# Mutating a nanobody against a Toprim domain-containing protein

The starting design was a 120-residue nanobody (VHH) directed at a Toprim domain-containing protein. All structures and binding outcomes here came from computation, not experiment. Numbering runs sequentially along each chain.

Target sequence: MNILQQNIEFNKFLFDFINQLNSEYINGAIILVEGKKDTNALVSLGFIGKTIEYCNNNNLSKIELKTQVYDKIIILFDYDAEGRRLTRKVLLRLNKTSIIELKYRRNLSFMSNNSIKRIEELSNFNPYIVLTENFI

Starting nanobody: EVQLVESGGGLVQPGGSLRLSCTTSTSDAVFAYMGWYRQAPGKQRELVASIYNNDNIKYADSMKGRFTISRDNARNTVFLEMNNLTTEDTAVYYCNAVLFFVGRGLQSYWGQGTQVTVSS

Backbone model:
């Protein structure tokens, strides 16, 4: 979306969002995304950590085993019906044994005014260009 | 402070080749990504190629097959090999580095730019 891609406030949000995810990773959190394109989108914004990709593991028991060594699980599934279903499945399975953090998913949806439906769409943004309005 | 040193630009005939390099002056940050952008007079700055922390690479569609980005981790250097150049490739080419510092977060740095001129 061209308007959102050039929006200064949204680009400031994205810069902070990725910095917060980096801090969470350094402090023992793990990010759960649907697939490789979602990981690539986060990395394209400057994420320096690792993710767990739901599609590569293909069942909830495998996800549980991989996430149990982390202090917190950050869910960043897509906002379509399948992504909402997977979010609920992970919550129901893991909430009693892990801290599940949904605020990043919620904040991204709110700050984009619900115009971002898939996490992989974040690869269309470059806050470092937009926030550097006149570079010298 | 971090500085980016760009080199390799210059004048070349159509069909020629150039290799740009960009070296960062620091080793105490985590590499998030580095890349090349270009800007011709009167035009918007556009991505040419970038290489990310996970070794993923992105090229702008117009450079597909002609340009190659690579990284030498031992020297904190990123290269852009440009082949089969045309006059439409004439621009100032800028190196960009986004680095993560514990405590400061992500920081973005730009080189001063290197002129590439393709002219017969």
């Amino acid at each position: 979306m061209n308007i959102l891609q050039q929006n200064i406030e949204f680009n400031k949000f994205l810069f902070d969002f990725i910095n917060q995810l980096n801090s969470e990773y350094i402090n023992g959190a793990i990010i759960l995304v649907e697939g490789k394109k979602d990981t690539n989108a986060l990395v394209s914004l400057g994420f320096i950590g690792k993710t767990i990709e739901y599609c590569n593991n293909n069942n909830l028991s495998k996800i549980e085993l991989k996430t149990q060594v982390y202090d917190k699980i950050i869910i960043l599934f897509d906002y379509d019906a399948e992504g909402r279903r997977l979010t609920r499945k992970v919550l129901l399975r893991l909430n009693k044994t892990s801290i599940i953090e949904l605020k990043y998913r919620r904040n991204l949806s709110f700050m984009s005014n619900n115009s971002i439906k898939r996490i992989e769409e974040l690869s269309n943004f470059n806050p470092y260009i937009v926030l550097t309005e006149n570079f010298i | 402070e971090v500085q980016l040193v760009e080199s390799g630009g210059g004048l070349v005939q159509p069909g020629g080749s150039l290799r740009l390099s960009c070296t960062t002056s620091t080793s105490d940050a985590v590499f998030a990504y580095m890349g090349w952008y270009r800007q011709a007079p009167g035009k918007q700055r556009e991505l040419v190629a970038s290489i990310y922390n996970n070794d993923n690479i992105k090229y702008a569609d117009s450079m597909k097959g002609r340009f190659t980005i690579s990284r030498d981790n031992a020297r904190n250097t990123v290269f852009l090999e440009m082949n089969n150049l045309t006059t439409e490739d004439t621009a100032v080419y800028y190196c960009n580095a986004v680095l993560f510092f514990v405590g400061r977060g992500l920081q973005s740095y730009w080189g001063q730019g290197t002129q590439v001129t393709v002219s017969s």

The nanobody sat on a largely helical surface. Its CDR3 residues F100 and L106 covered target I18, N19, N22, I26, G46 and I48, while CDR2 met target N40, V43 and S44. Binder Y33, V98 and S108 gathered around target Y128, and framework residues Y37, R45 and W110 rested against target I129.

Each variant was built from, and compared with, the parent sequence, meaning the best design up to that point.

## Around target Y128 and V43

The first variant combined Y to H at position 52 with V to Y at position 98. In summary, the prediction was a large setback. Binder Y98 kept target Y128 and reached F15 and T132, but the pose shifted. Binder H52 left target V43 and S44 for Y128, and hydrogen bonds to target N40 and N126 disappeared. The new contacts apparently could not repay that displacement.

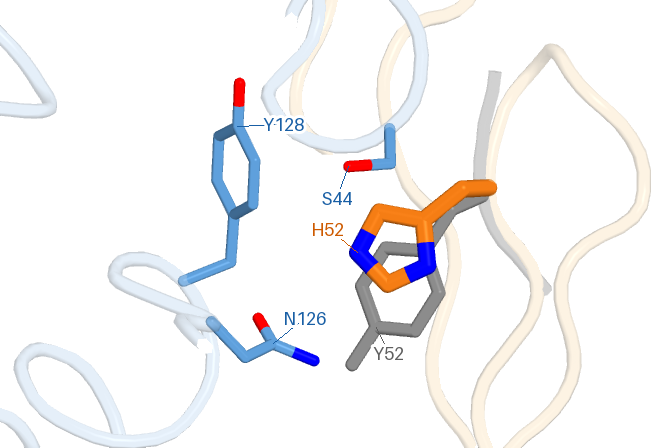
Y to H at position 52 near target S44, N126 and Y128, with the old binder laid onto the new pose, the old side chain gray, the new one orange and target residues blue. The close-ups each come from a single predicted structure, whose polar contacts are dashed; only those that persist from model to model count as bonds in the text.

The binder with F to I at position 31 and S to N at position 108 was predicted to outbind its parent, and became the parent sequence. Position 31 gave up only a glancing touch on target I48. Binder N108 kept serine's contact with target Y128 and added hydrogen bonds to the Y128 backbone and to T132. The longer amide seems the likelier contributor, though neither mutation was tested alone.

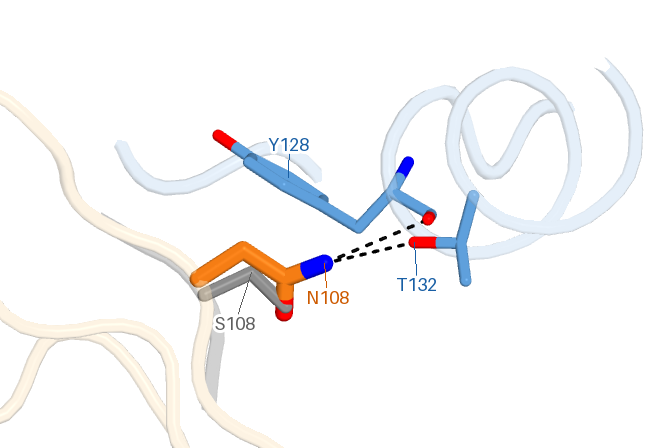
S to N at position 108, with target Y128 and T132.

Next came A to S at position 32, Y to H at position 52 and N to Q at position 54. The predicted consequence for complex formation was a loss. Binder S32 only brushed target G46, H52 kept target V43 but not S44, and Q54 lost asparagine's hold on target N40 and V43. The pose moved, and a new salt bridge from binder D55 to target K36 apparently did not compensate.

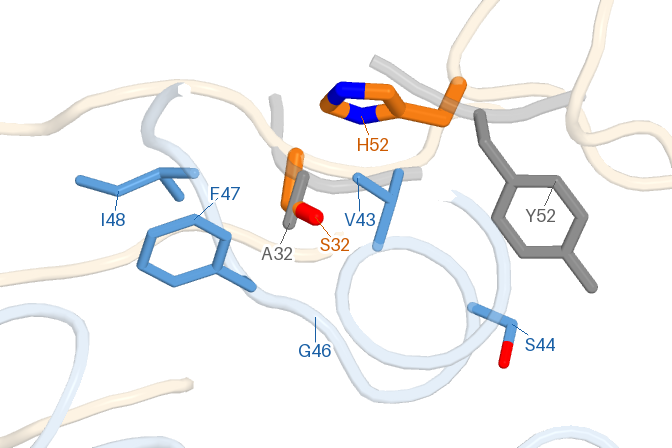
Y to H at position 52 and A to S at position 32, with target V43, S44, G46, F47 and I48.

## The CDR loops across the helical face

Basically, L to K at position 106 with N to R at position 108 pushed predicted binding sharply downward. No reliable pose emerged. Binder L106 had nestled against target F15, I18, N19 and G46, and N108 had bonded to target Y128 and T132. Long, positively charged side chains may have suited one or both sites poorly.

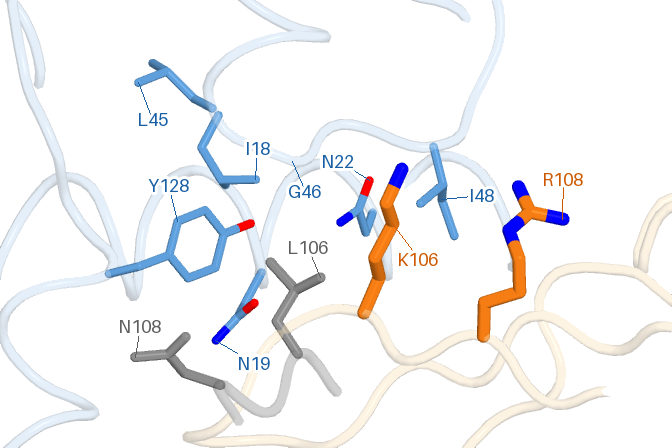
L to K at position 106 and N to R at position 108, with target I18, N19, N22, L45, G46, I48 and Y128.

Y to S at position 33 and F to D at position 100 greatly weakened modelled binding, leaving the complex unresolved. Binder Y33 had covered target S44, G46 and Y128, and F100 had covered target N22, I26 and I48. Both replacements removed a ring, and aspartate would probably have been costly to bury beside isoleucines.

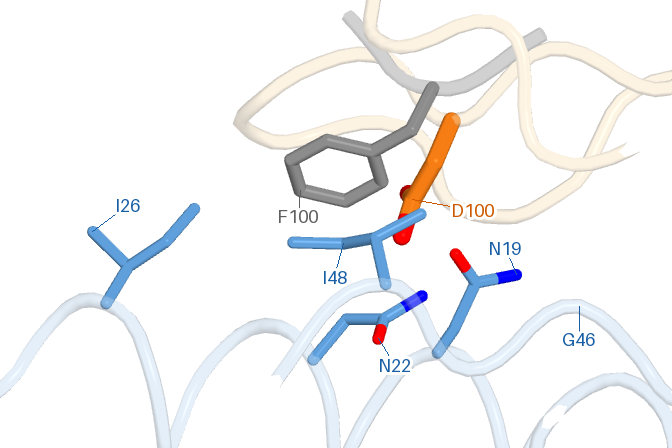
F to D at position 100, laid onto the earlier design's pose, with target N19, N22, I26, G46 and I48.

For Y to W at position 52 with N to R at position 56, the computed verdict was a setback. Binder W52 still lay against target V43 and S44, and R56 stayed marginal at target N40. However, the pose shifted and binder Y37 lost target N126 and I129, perhaps because the larger ring needed more room.

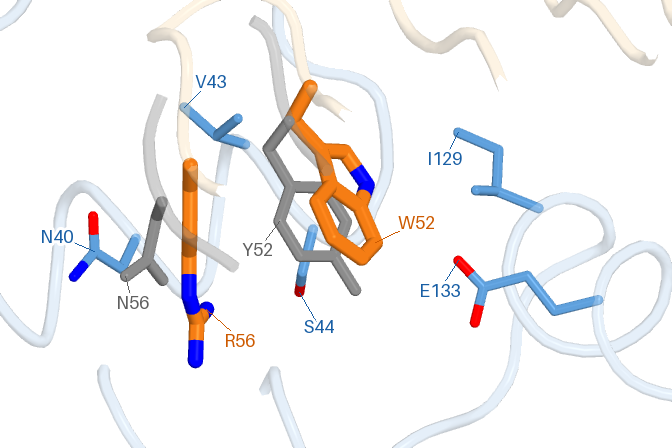
Y to W at position 52 and N to R at position 56, with target N40, V43, S44, I129 and E133.

The binder with N to G at position 54 and L to I at position 106 was predicted to underperform the parent badly. It could not be placed with confidence. Glycine removed the side chain that had bonded to target N40. Isoleucine, though as greasy as leucine, branches nearer the backbone and may have fitted poorly beside target I18 and N19.

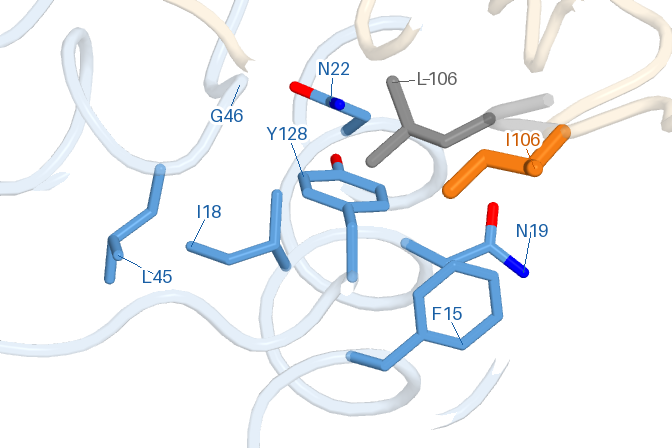
L to I at position 106, with target F15, I18, N19, N22, L45, G46 and Y128.

Y to E at position 33 and N to E at position 56 meant a predicted loss for complex formation. Binder E56 made firmer contact with target N40, but E33 gave up target S44 and G46 and only grazed Y128. Hydrogen bonds to target N126 and S123 also went. A carboxylate was probably a poor substitute for a nonpolar surface at position 33.

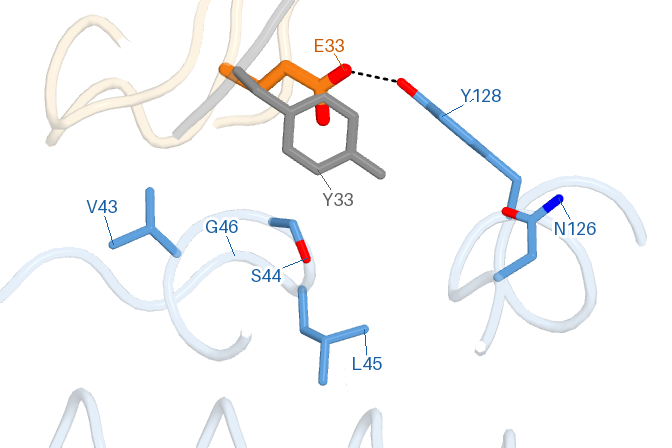
Y to E at position 33, with target V43, S44, L45, G46, N126 and Y128.

Together, A to R at position 32, N to P at position 53 and L to I at position 106 drove expected binding steeply down. Without a trustworthy pose, the cause was unclear. Arginine may have crowded target G46 where alanine had fitted, and proline may have bent CDR2 at a position that had scarcely met the target.

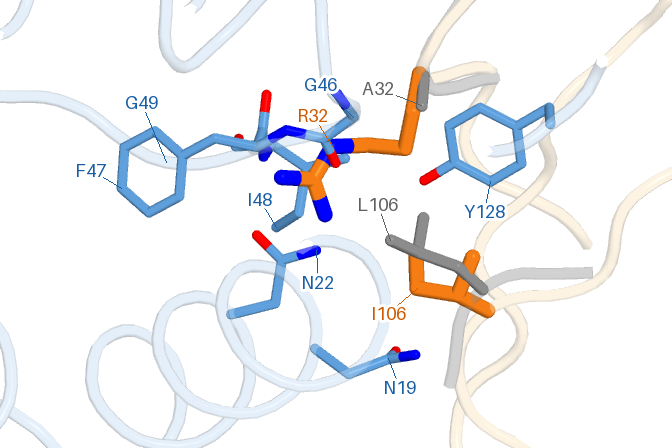
L to I at position 106 and A to R at position 32, laid onto the earlier design's pose, with target N19, N22, G46, F47, I48, G49 and Y128.

Y to L at position 52, V to M at position 98 and L to I at position 106 severely weakened predicted binding. No dependable arrangement appeared, although all three replacements were hydrophobic. Shape therefore seemed to matter somewhere among these sites, which had faced target V43, Y128 and I18, respectively. Binder I106 was again a suspect, but was never isolated.

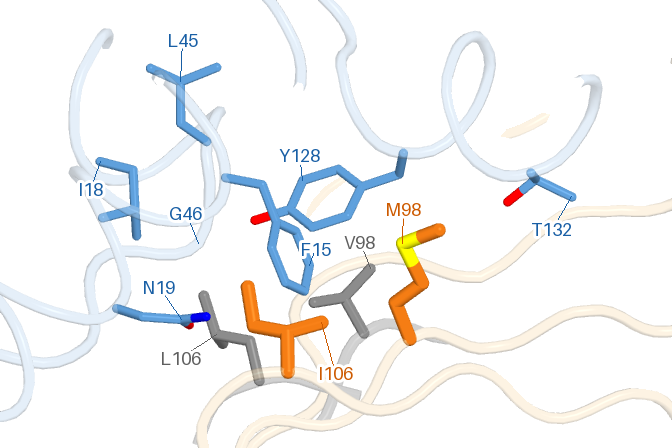
L to I at position 106 and V to M at position 98, with target F15, I18, N19, L45, G46, Y128 and T132.

The prediction for V to L at position 30, Y to E at position 52 and F to M at position 100 was a major setback. The pose was uncertain. Binder V30 and F100 had both leaned on target I48, so reshaping them may have disturbed a shared patch, while glutamate brought charge toward nonpolar target V43.

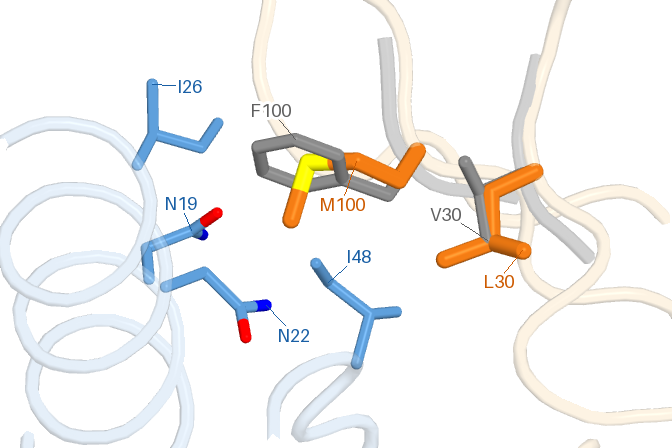
F to M at position 100 and V to L at position 30, laid onto the earlier design's pose, with target N19, N22, I26 and I48.

## Around target N19 and G46

The binder with Y to L at position 33, Y to P at position 52 and L to Q at position 106 was expected to outbind its parent, and replaced it. Binder L33 retained only target Y128, while compact P52 kept both target V43 and S44. Binder Q106 gave up target I18 and G46 but kept the backbone hydrogen bond to N19, adding bonds to target N22, Y128 and the F15 backbone. Those partners probably let a neutral polar group sit there, though credit could not be divided.

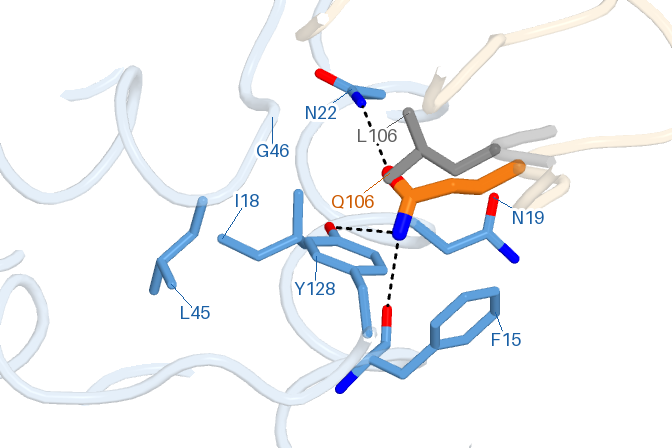
L to Q at position 106, with target F15, I18, N19, N22, L45, G46 and Y128.

With V to L at position 102 and G to Y at position 105, the modelled effect on complex formation was a loss. Binder L102 lost valine's faint touch on target I26, and Y105 skimmed target N19 as glycine had. Elsewhere, binder R104 bonded to target N27 and W110 left target I129. These contacts did not clearly explain the result.

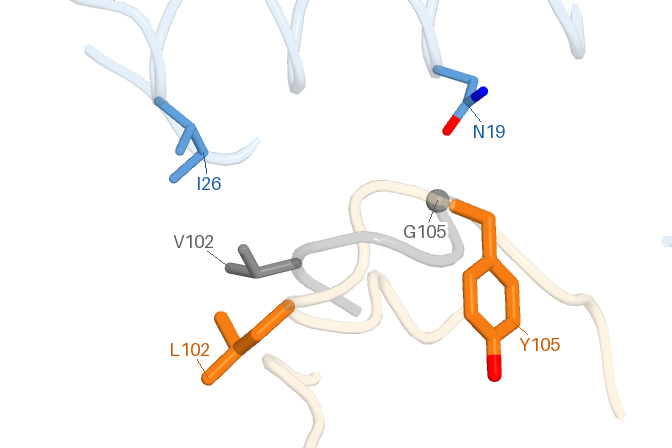
G to Y at position 105 and V to L at position 102, with target N19 and I26.

L to I at position 33 with Q to L at position 106 pushed predicted binding upward, giving a new parent sequence. Binder I33 reached target L45 and G46 as well as Y128. The restored L106 traded glutamine's side-chain hydrogen bonds for contact with target I18 and G46. Binder F100 also regained target I26, and N108 bonded to target T132. Fuller nonpolar packing plausibly explained the gain.

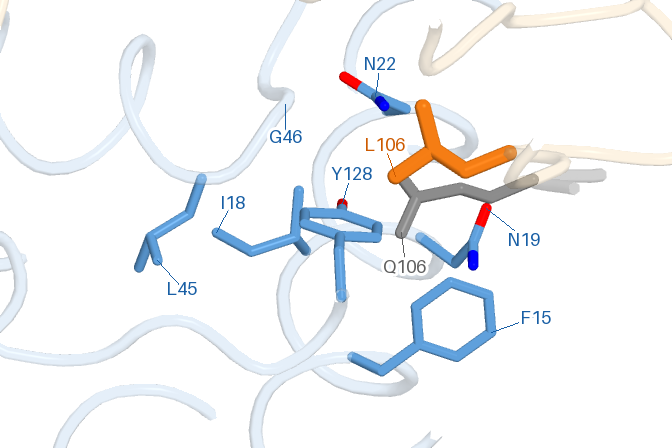
Q to L at position 106, with target F15, I18, N19, N22, L45, G46 and Y128.

F to Y at position 100 and L to Y at position 106 weakened computed binding substantially. Binder Y106 kept leucine's contacts and added hydrogen bonds to target N22 and the G46 and F47 backbone. However, binder Y100 lost target I26, and N108 lost its bond to target T132. The extra bonds may not have offset the cost of accommodating the tyrosines.

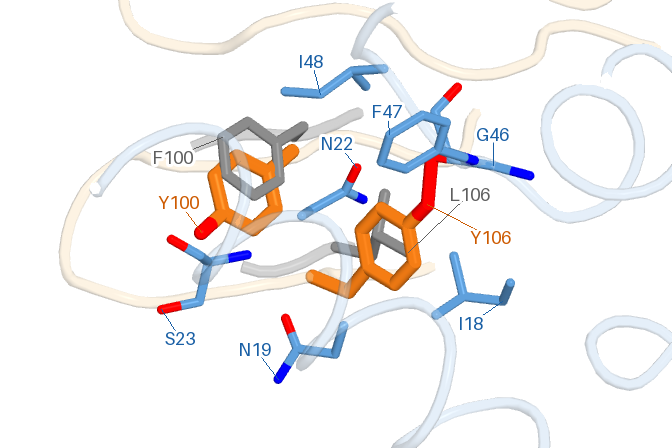
L to Y at position 106 and F to Y at position 100, with target I18, N19, N22, S23, G46, F47 and I48.

## The side chains flanking target Y128

For I to W at position 33, N to Q at position 56 and K to Q at position 58, the predicted result was a large setback. Binder W33 lost target L45, G46 and Y128 and just brushed S44, suggesting that tryptophan did not fit. Binder Q56 still met target N40, but Q58 lost lysine's bond to the target S123 backbone. Binder N108 also lost its hydrogen bonds.

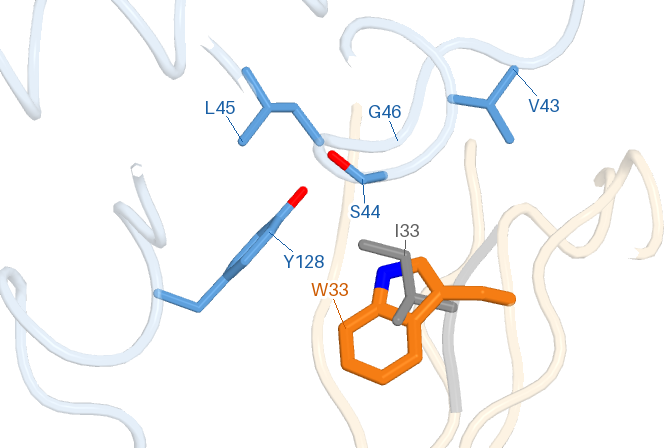
I to W at position 33, with target V43, S44, L45, G46 and Y128.

The binder with V to I at position 98 and N to D at position 108 was predicted to fall far short of the parent. Binder I98 still touched target Y128, but I33 no longer did, and D108 made only slight contact with target Y128 and T132. Aspartate resembles asparagine in shape but lacks its hydrogen-donating amide, which could explain the missing bonds.

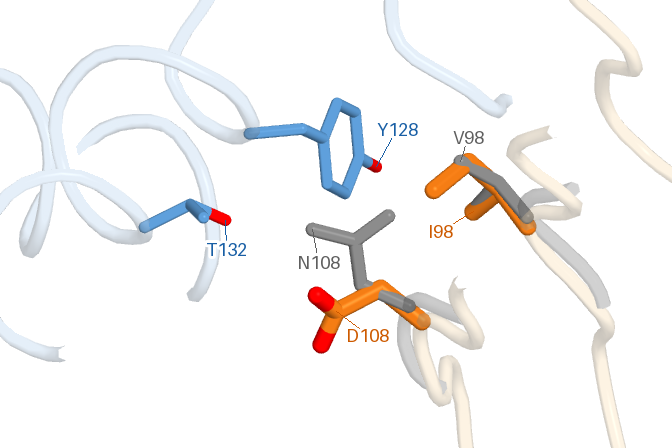
N to D at position 108 and V to I at position 98, with target Y128 and T132.

## What this target wants

The best design was the variant that introduced I33 and restored L106. It differed from the start by F to I at position 31, Y to I at position 33, Y to P at position 52 and S to N at position 108. It was predicted to bind far better than the start, with a confidently modelled interface.

Final nanobody: EVQLVESGGGLVQPGGSLRLSCTTSTSDAVIAIMGWYRQAPGKQRELVASIPNNDNIKYADSMKGRFTISRDNARNTVFLEMNNLTTEDTAVYYCNAVLFFVGRGLQNYWGQGTQVTVSS

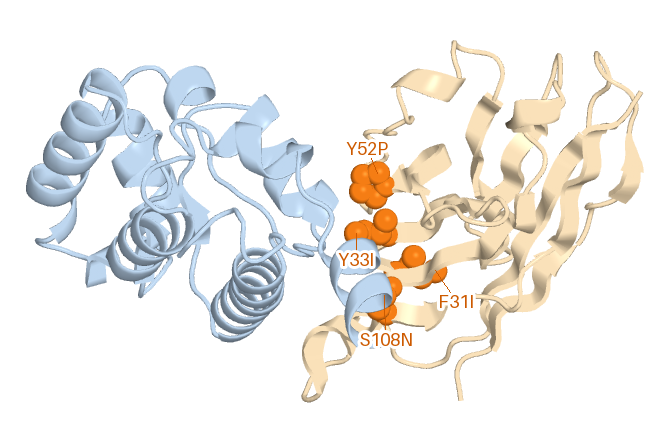
The whole final complex, with the target pale blue, the binder pale orange and side chains that differ from the start shown as orange spheres.

Because mutations came in groups, individual preferences remain inferences. The predictions favored a fitted nonpolar core, with binder I33 against target L45, G46 and Y128, and binder V98 beside target Y128. They favored F100 over target I26 and I48, and compact P52 against target V43 and S44. At binder position 106, leucine suited the site around target F15, I18 and N19, and glutamine was also tolerated.

Around that core, the predictions favored neutral amides, with binder N108 bonding to target Y128 and T132 and binder N54 to target N40. Binder K58 held the target S123 backbone, while framework Y37, R45 and W110 covered target I129.

They disfavored variants carrying charge at binder positions 33, 52, 100, 106 or 108, tryptophan at 33 or 52, or isoleucine or tyrosine at 106. Above all, they favored keeping the existing fit over adding contacts at its expense.